User: The target is a BolA family protein from Gammaproteobacteria.

Target sequence: MNIEQMKDKLENALQLDECIVKGENGHFQVIAVSDIFTPLTRVKKQQLIYAVFVDEIATNAIHALTIKALTPAEWQKQKHFI

Starting binder: QNPLEEKEKLIYNIFIFVVRELIKLIRDIIENAEGEDEEDIAKEIRAAIRFAIELFRALVSKQ

Predicted starting complex, target first:
């Protein structure tokens, strides 16, 4: 699975304002931006993203997945340092 | 033990993945705990542990 397929899968599963996927060879970073994260705890944000990729993690197509699930306000503060 | 070696590697990889994710979640909870009381922090840590157990079971069941 490549980064374009991961981005498409995330955008099809979730209502995202921004979606950035980086990485290769099973090691990926996801930055997902949406107001859907506002009422969620950090554990629930992670759970929501992992649920999209359970099959790929189970088949070892994804070895490591770093997740940043941000509200638009958080994204505005952080995007200058990414 | 060699006929089962592939399964053991997969389960080990799943375990390592889940442990790494749990450690990251706990670190994030603790590092962002300013202004939260102990009970709210404990609830978040318990939720992280439960999620890790459920994630581990889900991943192993797909093998």

All structures and binding outcomes here are computed predictions, untested by experiment.

Assume Asp28→Glu is introduced into the binder. Is binding predicted to drop?

Advisor: No, it's predicted to stay about level. Asp28, in the binder's first helix, rests against target Arg42, while the longer Glu only grazes Arg42 and Gln46. The starting binder remains the working design.

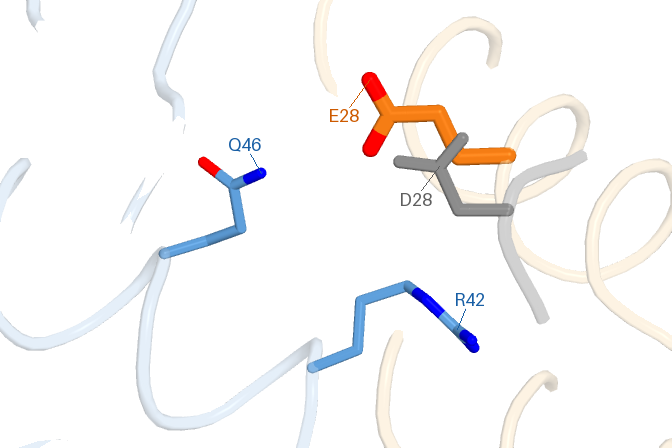
Asp28→Glu near target Arg42 and Gln46, with the old side chain gray, the new one orange and target residues blue. Throughout, dashed lines are the polar contacts of just the one model drawn; some don't hold up in repeat predictions, and the text doesn't count them.

User: Describe the change in predicted affinity from Glu21→Gln.

Advisor: Predicted affinity rises. At this first-helix position, both side chains lie against target Tyr50 and hydrogen-bond to it, but Gln also bonds to the backbone of target Leu65. Its amide can donate a hydrogen bond, as a carboxylate cannot, which may explain the gain. This mutant becomes the working design.

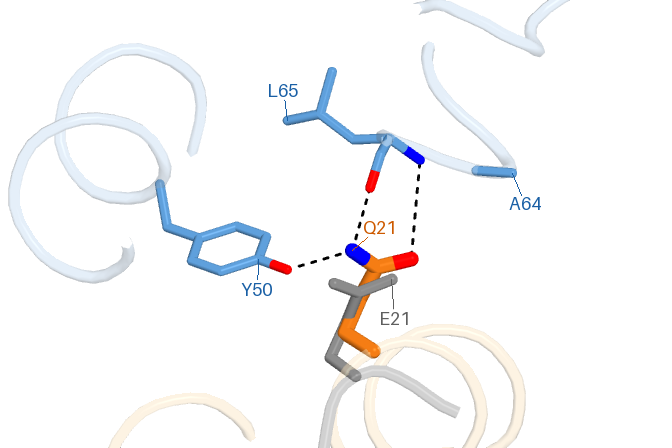
Glu21→Gln with target Tyr50, Ala64 and Leu65.

User: Is binding better after Lys62→Asn, or not?

Advisor: It's predicted to be worse. Lys62, in the binder's second helix, touches target Val54 and Ala58 and forms a salt bridge with Asp55. Asn keeps only the Val54 contact, probably for lack of reach and charge. Lys62 stays.

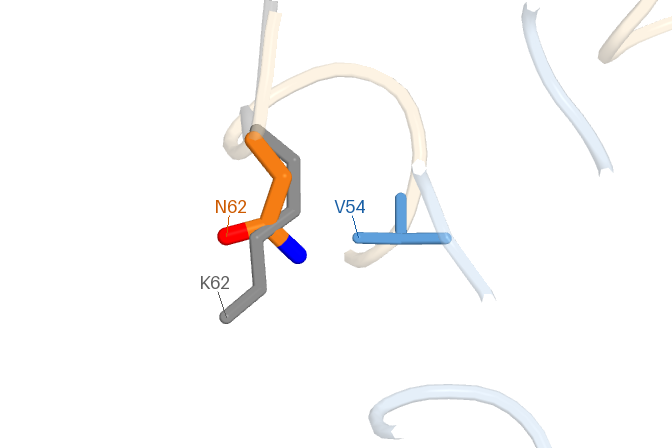
Lys62→Asn beside target Val54, with the old binder laid onto the new pose.

User: Suppose Arg50→Gln is introduced. Is binding predicted to drop?

Advisor: No, it's predicted to stay level. Neither side chain at this second-helix position makes a consistent target contact, and the edit is not kept.

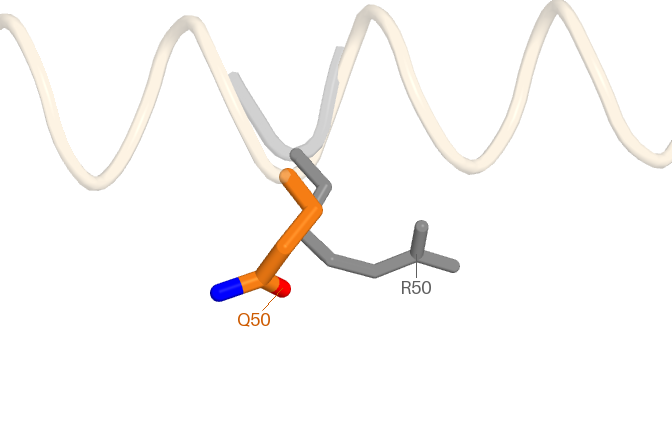
Arg50→Gln, with no target residue close enough to draw.

User: How does predicted affinity change with Asn32→Asp?

Advisor: It holds steady. Binder Asn32 only brushes target Arg42, whereas Asp settles against it in a salt bridge. Water may offset much of that attraction. Asn32 stays.

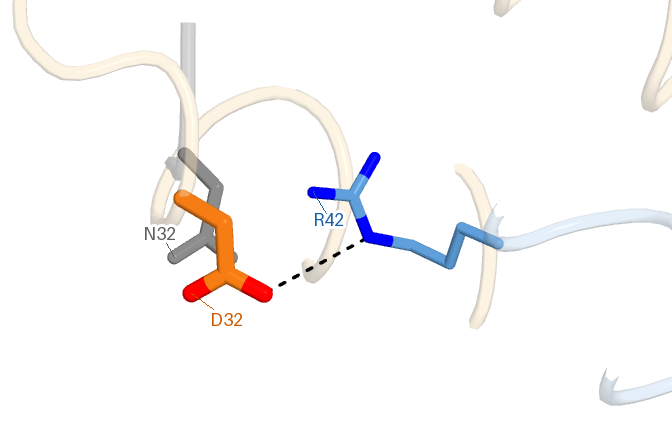
Asn32→Asp beside target Arg42.

User: Is binding better after Glu44→Tyr, or not?

Advisor: No, modelled binding is worse. Glu44, in the second helix, pairs with target Arg42, while neutral Tyr finds no stable partner. Distant contacts shift too, and binder Lys62 loses its salt bridge to target Asp55. The two missing charge pairs plausibly account for the decline. Glu44 stays.

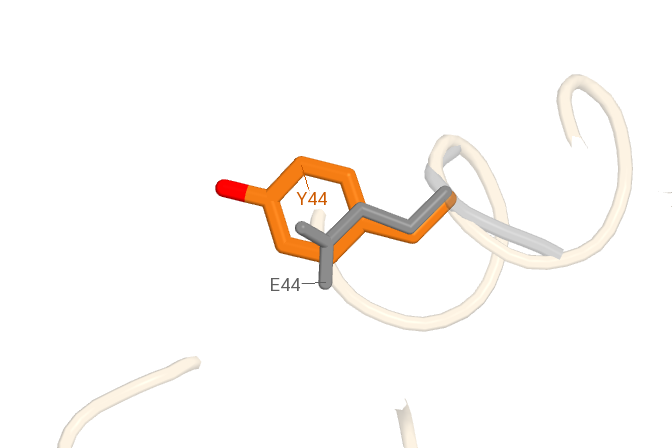
Glu44→Tyr, with the old binder laid onto the new pose and no target residue near enough to draw.

User: Assume Gln21→Arg is introduced. Is binding predicted to drop?

Advisor: Yes, it's predicted to drop. Arg preserves the hydrogen bonds to target Tyr50 and Leu65, but binder Arg20 and Lys24 lose theirs to the target's His63 backbone and Thr66. The larger side chain may unsettle its neighbours, despite new contacts elsewhere with target Gln46. Gln21 stays.

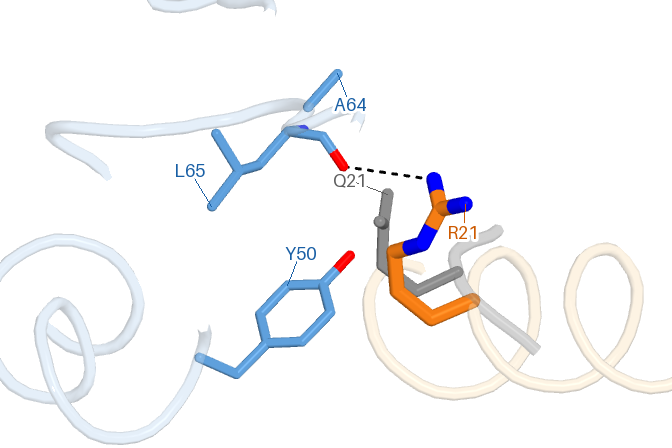
Gln21→Arg with target Tyr50, Ala64 and Leu65.

User: Describe the change in predicted affinity from Phe51→Leu.

Advisor: Predicted affinity rises sharply. Leu, in the second helix, meets the same target residues as Phe: Val43, Gln47 and Tyr50. The gains lie on the first helix, where binder Arg20, Gln21 and Leu25 now nestle against target Ala64, Leu65 and Gln46, respectively. A smaller hydrophobic side chain may let the binder seat more closely. This becomes the working design.

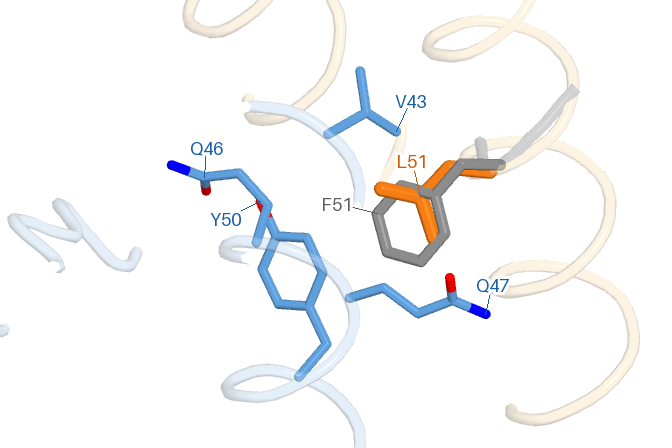
Phe51→Leu among target Val43, Gln46, Gln47 and Tyr50.

User: Is binding better after Asn32→Glu, or not?

Advisor: Not better; the prediction is about unchanged. Like Asp, Glu turns a glancing contact with target Arg42 into a salt bridge without evident benefit. The edit is left out.

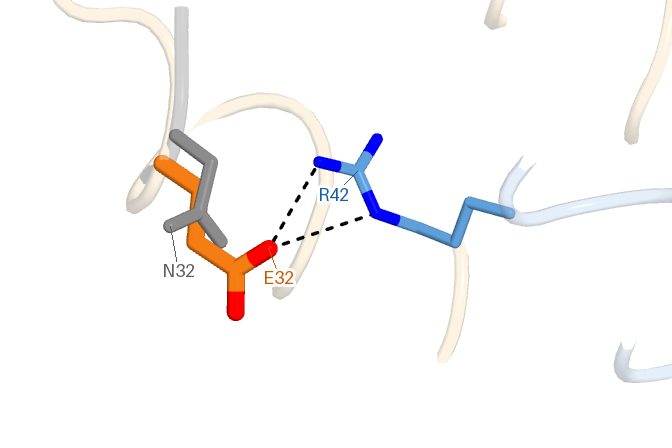
Asn32→Glu beside target Arg42.

User: Suppose Asn13→Gly + Leu59→Ala are introduced. Is binding predicted to drop?

Advisor: No, it's predicted to rise. Gly13, in the first helix, gives up most of Asn's contact with target Asn60. Ala59, in the second, keeps target Ala58 but lets go of Val54 and Ile57. Meanwhile, binder Leu10 gains contact and a backbone hydrogen bond with target Asn60, and binder Ile14 reaches target Ile57. Less bulk may allow a closer approach, though neither edit can be credited alone. Both enter the working design.

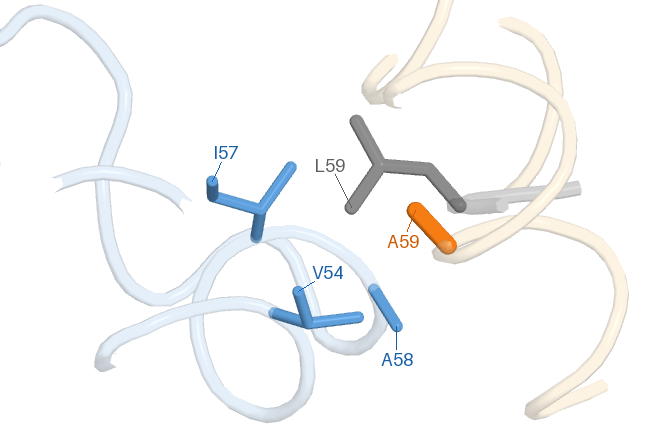
Leu59→Ala with target Val54, Ile57 and Ala58.

User: What happens to predicted affinity with Phe15→Leu?

Advisor: It holds steady. This first-helix position has no lasting target contact with either side chain, and Phe15 stays.

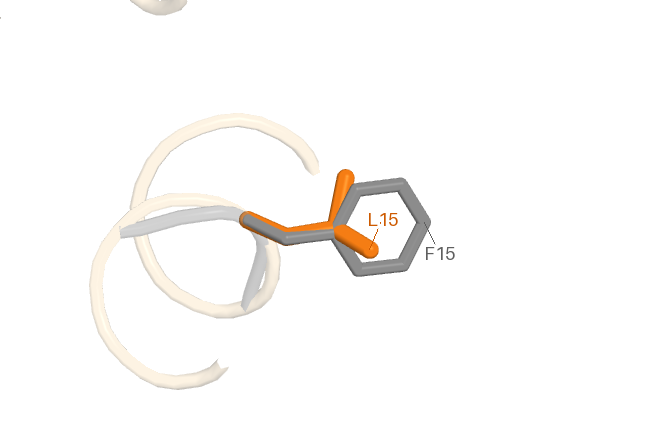
Phe15→Leu, with no target residue close enough to draw.

User: Is binding better after Leu55→Gln, or not?

Advisor: It's predicted to be worse. Leu55, in the second helix, spans target Tyr50 and Ile57. Gln holds only Tyr50, and binder Ile14 also loses Ile57. A polar amide seems poorly suited to this hydrophobic patch. Leu55 stays.

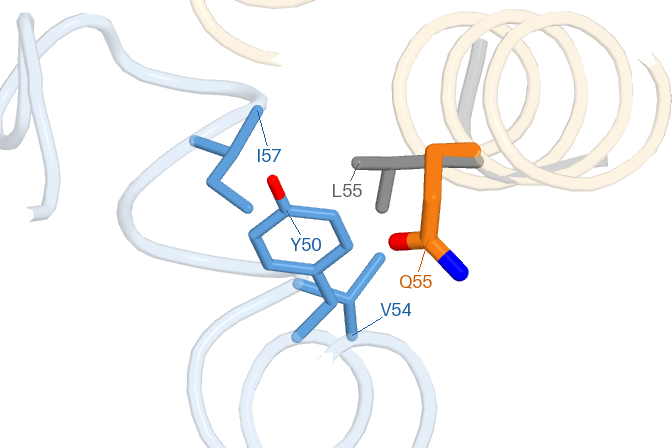
Leu55→Gln with target Tyr50, Val54 and Ile57.

User: Assume the binder gets Ala58→Glu. Is binding predicted to drop?

Advisor: No, it's predicted to stay level. From the second helix, Ala scarcely reaches target Val54, while Glu lies against it. The added contact brings no clear gain and is not carried forward.

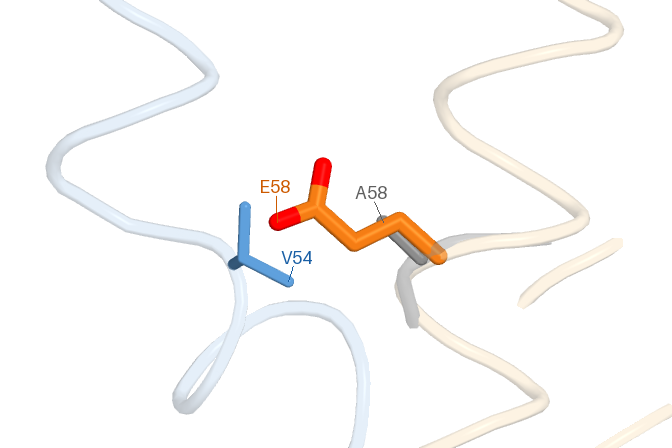
Binder Ala58→Glu beside target Val54.

User: Describe the change in predicted affinity from Phe17→Met.

Advisor: Predicted affinity holds steady. Met, in the first helix, keeps target Ile57, Ile62 and His63 but loses the ring's contacts with Tyr50, Ala64 and Leu65. New contacts from binder Gln21, Lys24 and Leu51 may compensate. Phe17 stays.

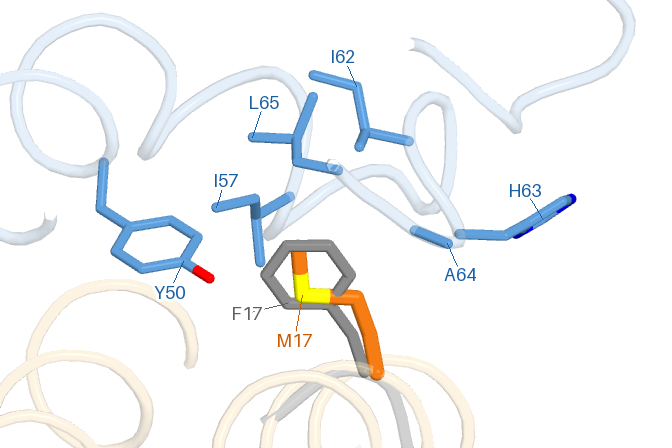
Phe17→Met among target Tyr50, Ile57 and Ile62 through Leu65.

User: Is binding better after Ile14→Met + Ala59→Asn, or not?

Advisor: No, it's predicted to be far worse. Binder Ile14 sits against target Ile57 and Ala58, whereas Met only skims Ile57 and Asn60. Asn59 keeps the contact with target Ala58 and adds a hydrogen bond to its backbone. However, binder Leu10 loses its backbone bond to Asn60, and binder Leu55 and Lys62 part from target Ile57 and Ala58, respectively. The pair may spoil the close fit here, though their effects cannot be separated. Neither is kept.

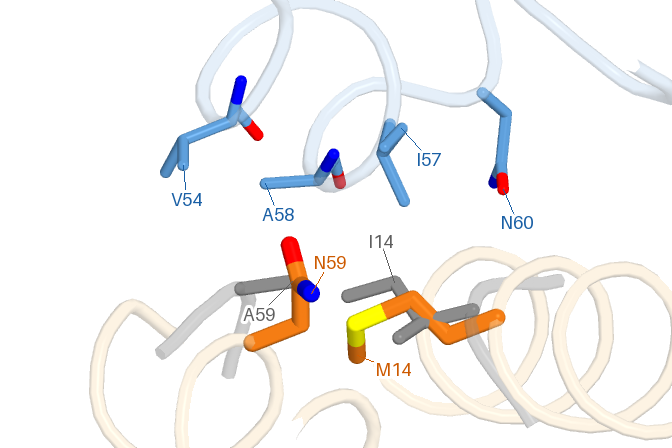
Ile14→Met + Ala59→Asn with target Val54, Ile57, Ala58 and Asn60.

User: Suppose Gln21→Arg is introduced into the present working design. Is binding predicted to drop?

Advisor: Yes, it's predicted to drop again. Arg still touches target Tyr50 and bonds to the Leu65 backbone, but loses the Tyr50 hydrogen bond. Binder Arg20 and Lys24 again lose their hydrogen bonds, supporting the idea that Arg disturbs this network. Gln21 stays.

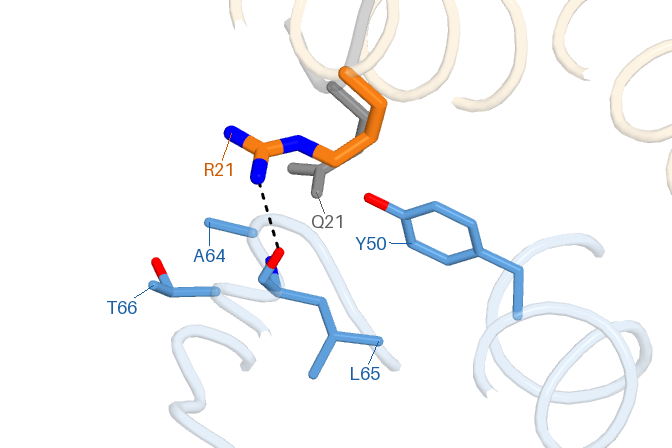
Gln21→Arg with target Tyr50, Ala64, Leu65 and Thr66.

User: How does predicted affinity change with Phe17→Met + Glu44→Phe?

Advisor: It falls. Met17 again covers less of the target, and Phe44 trades the salt bridge with target Arg42 for faint contact with Thr41 and Val43. Since Phe17→Met alone is neutral and Glu44→Tyr also hurts, the lost charge is the likelier cause. Both edits are dropped.

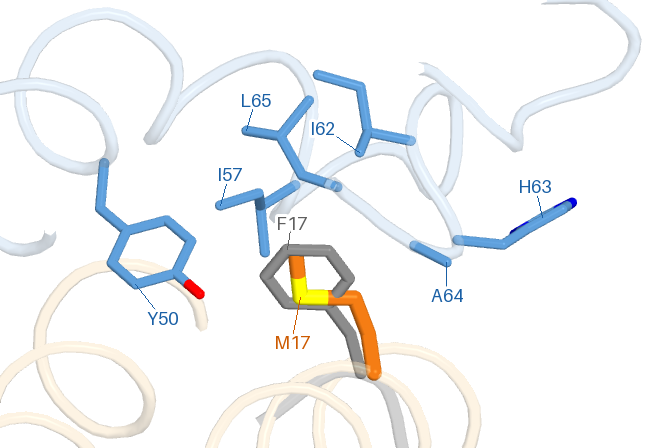
Phe17→Met in the double mutant, with target Tyr50, Ile57 and Ile62 through Leu65.

User: Is binding better after Lys24→Leu + Ala58→Glu, or not?

Advisor: Not better; computed binding is about unchanged. Leu24 cannot make Lys's hydrogen bond to target Thr66, binder Arg20 loses its bond to the target's His63 backbone, and Glu58 again meets target Val54. Those two bonds appear dispensable here, so their loss may not fully explain the Gln21→Arg results. Neither edit is kept.

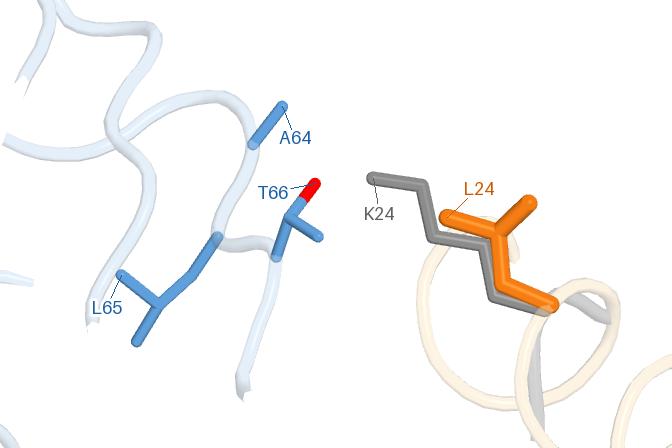
Lys24→Leu with target Ala64, Leu65 and Thr66.

User: Assume Glu6→Lys is introduced. Is binding predicted to drop?

Advisor: No, it's predicted to stay level. The charge reverses early in the first helix, where neither side chain reliably meets the target. Glu6 stays.

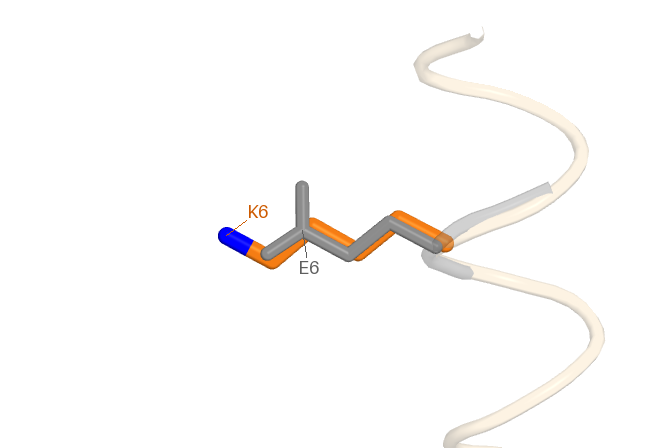
Glu6→Lys, with no target residue close enough to draw.

User: Which design is best overall, and what does this target want from a binder?

Advisor: The best carries Asn13→Gly + Glu21→Gln + Phe51→Leu + Leu59→Ala. It is predicted to bind far better than the start, with a confidently modelled interface.

Final sequence: QNPLEEKEKLIYGIFIFVVRQLIKLIRDIIENAEGEDEEDIAKEIRAAIRLAIELFRAAVSKQ

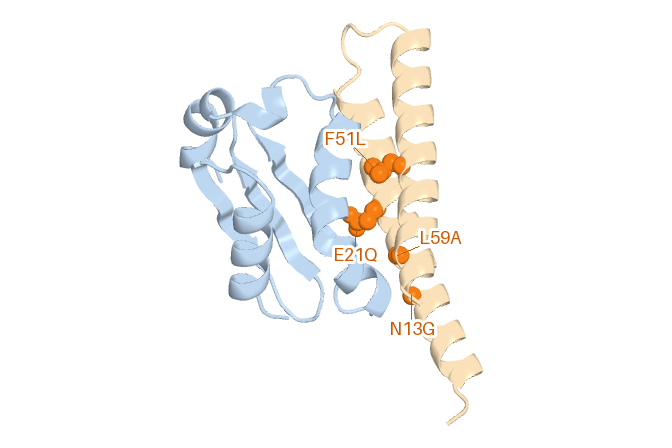
The final complex, with the target pale blue, the binder pale orange and side chains that differ from the start as orange spheres.

The predictions favor a hydrophobic centre, with binder Ile14, Phe17, Leu51 and Leu55 covering the surface around target Tyr50 and Ile57. Leu suits position 51 much better than Phe, while position 17 tolerates Met. Small residues at 13 and 59, tested together, suit the region around target Ala58 and Asn60.

Around that centre, they favor binder Gln21, whose amide links target Tyr50 to the Leu65 backbone, and a salt bridge at each end: binder Glu44 to target Arg42, and binder Lys62 to target Asp55. Another acid at binder position 32 adds little, as do the edits away from the interface.

On the binder, the predictions argue against aromatic replacements for Glu44, Asn at 62, Arg at 21, polar Gln at 55, and especially Met14 combined with Asn59.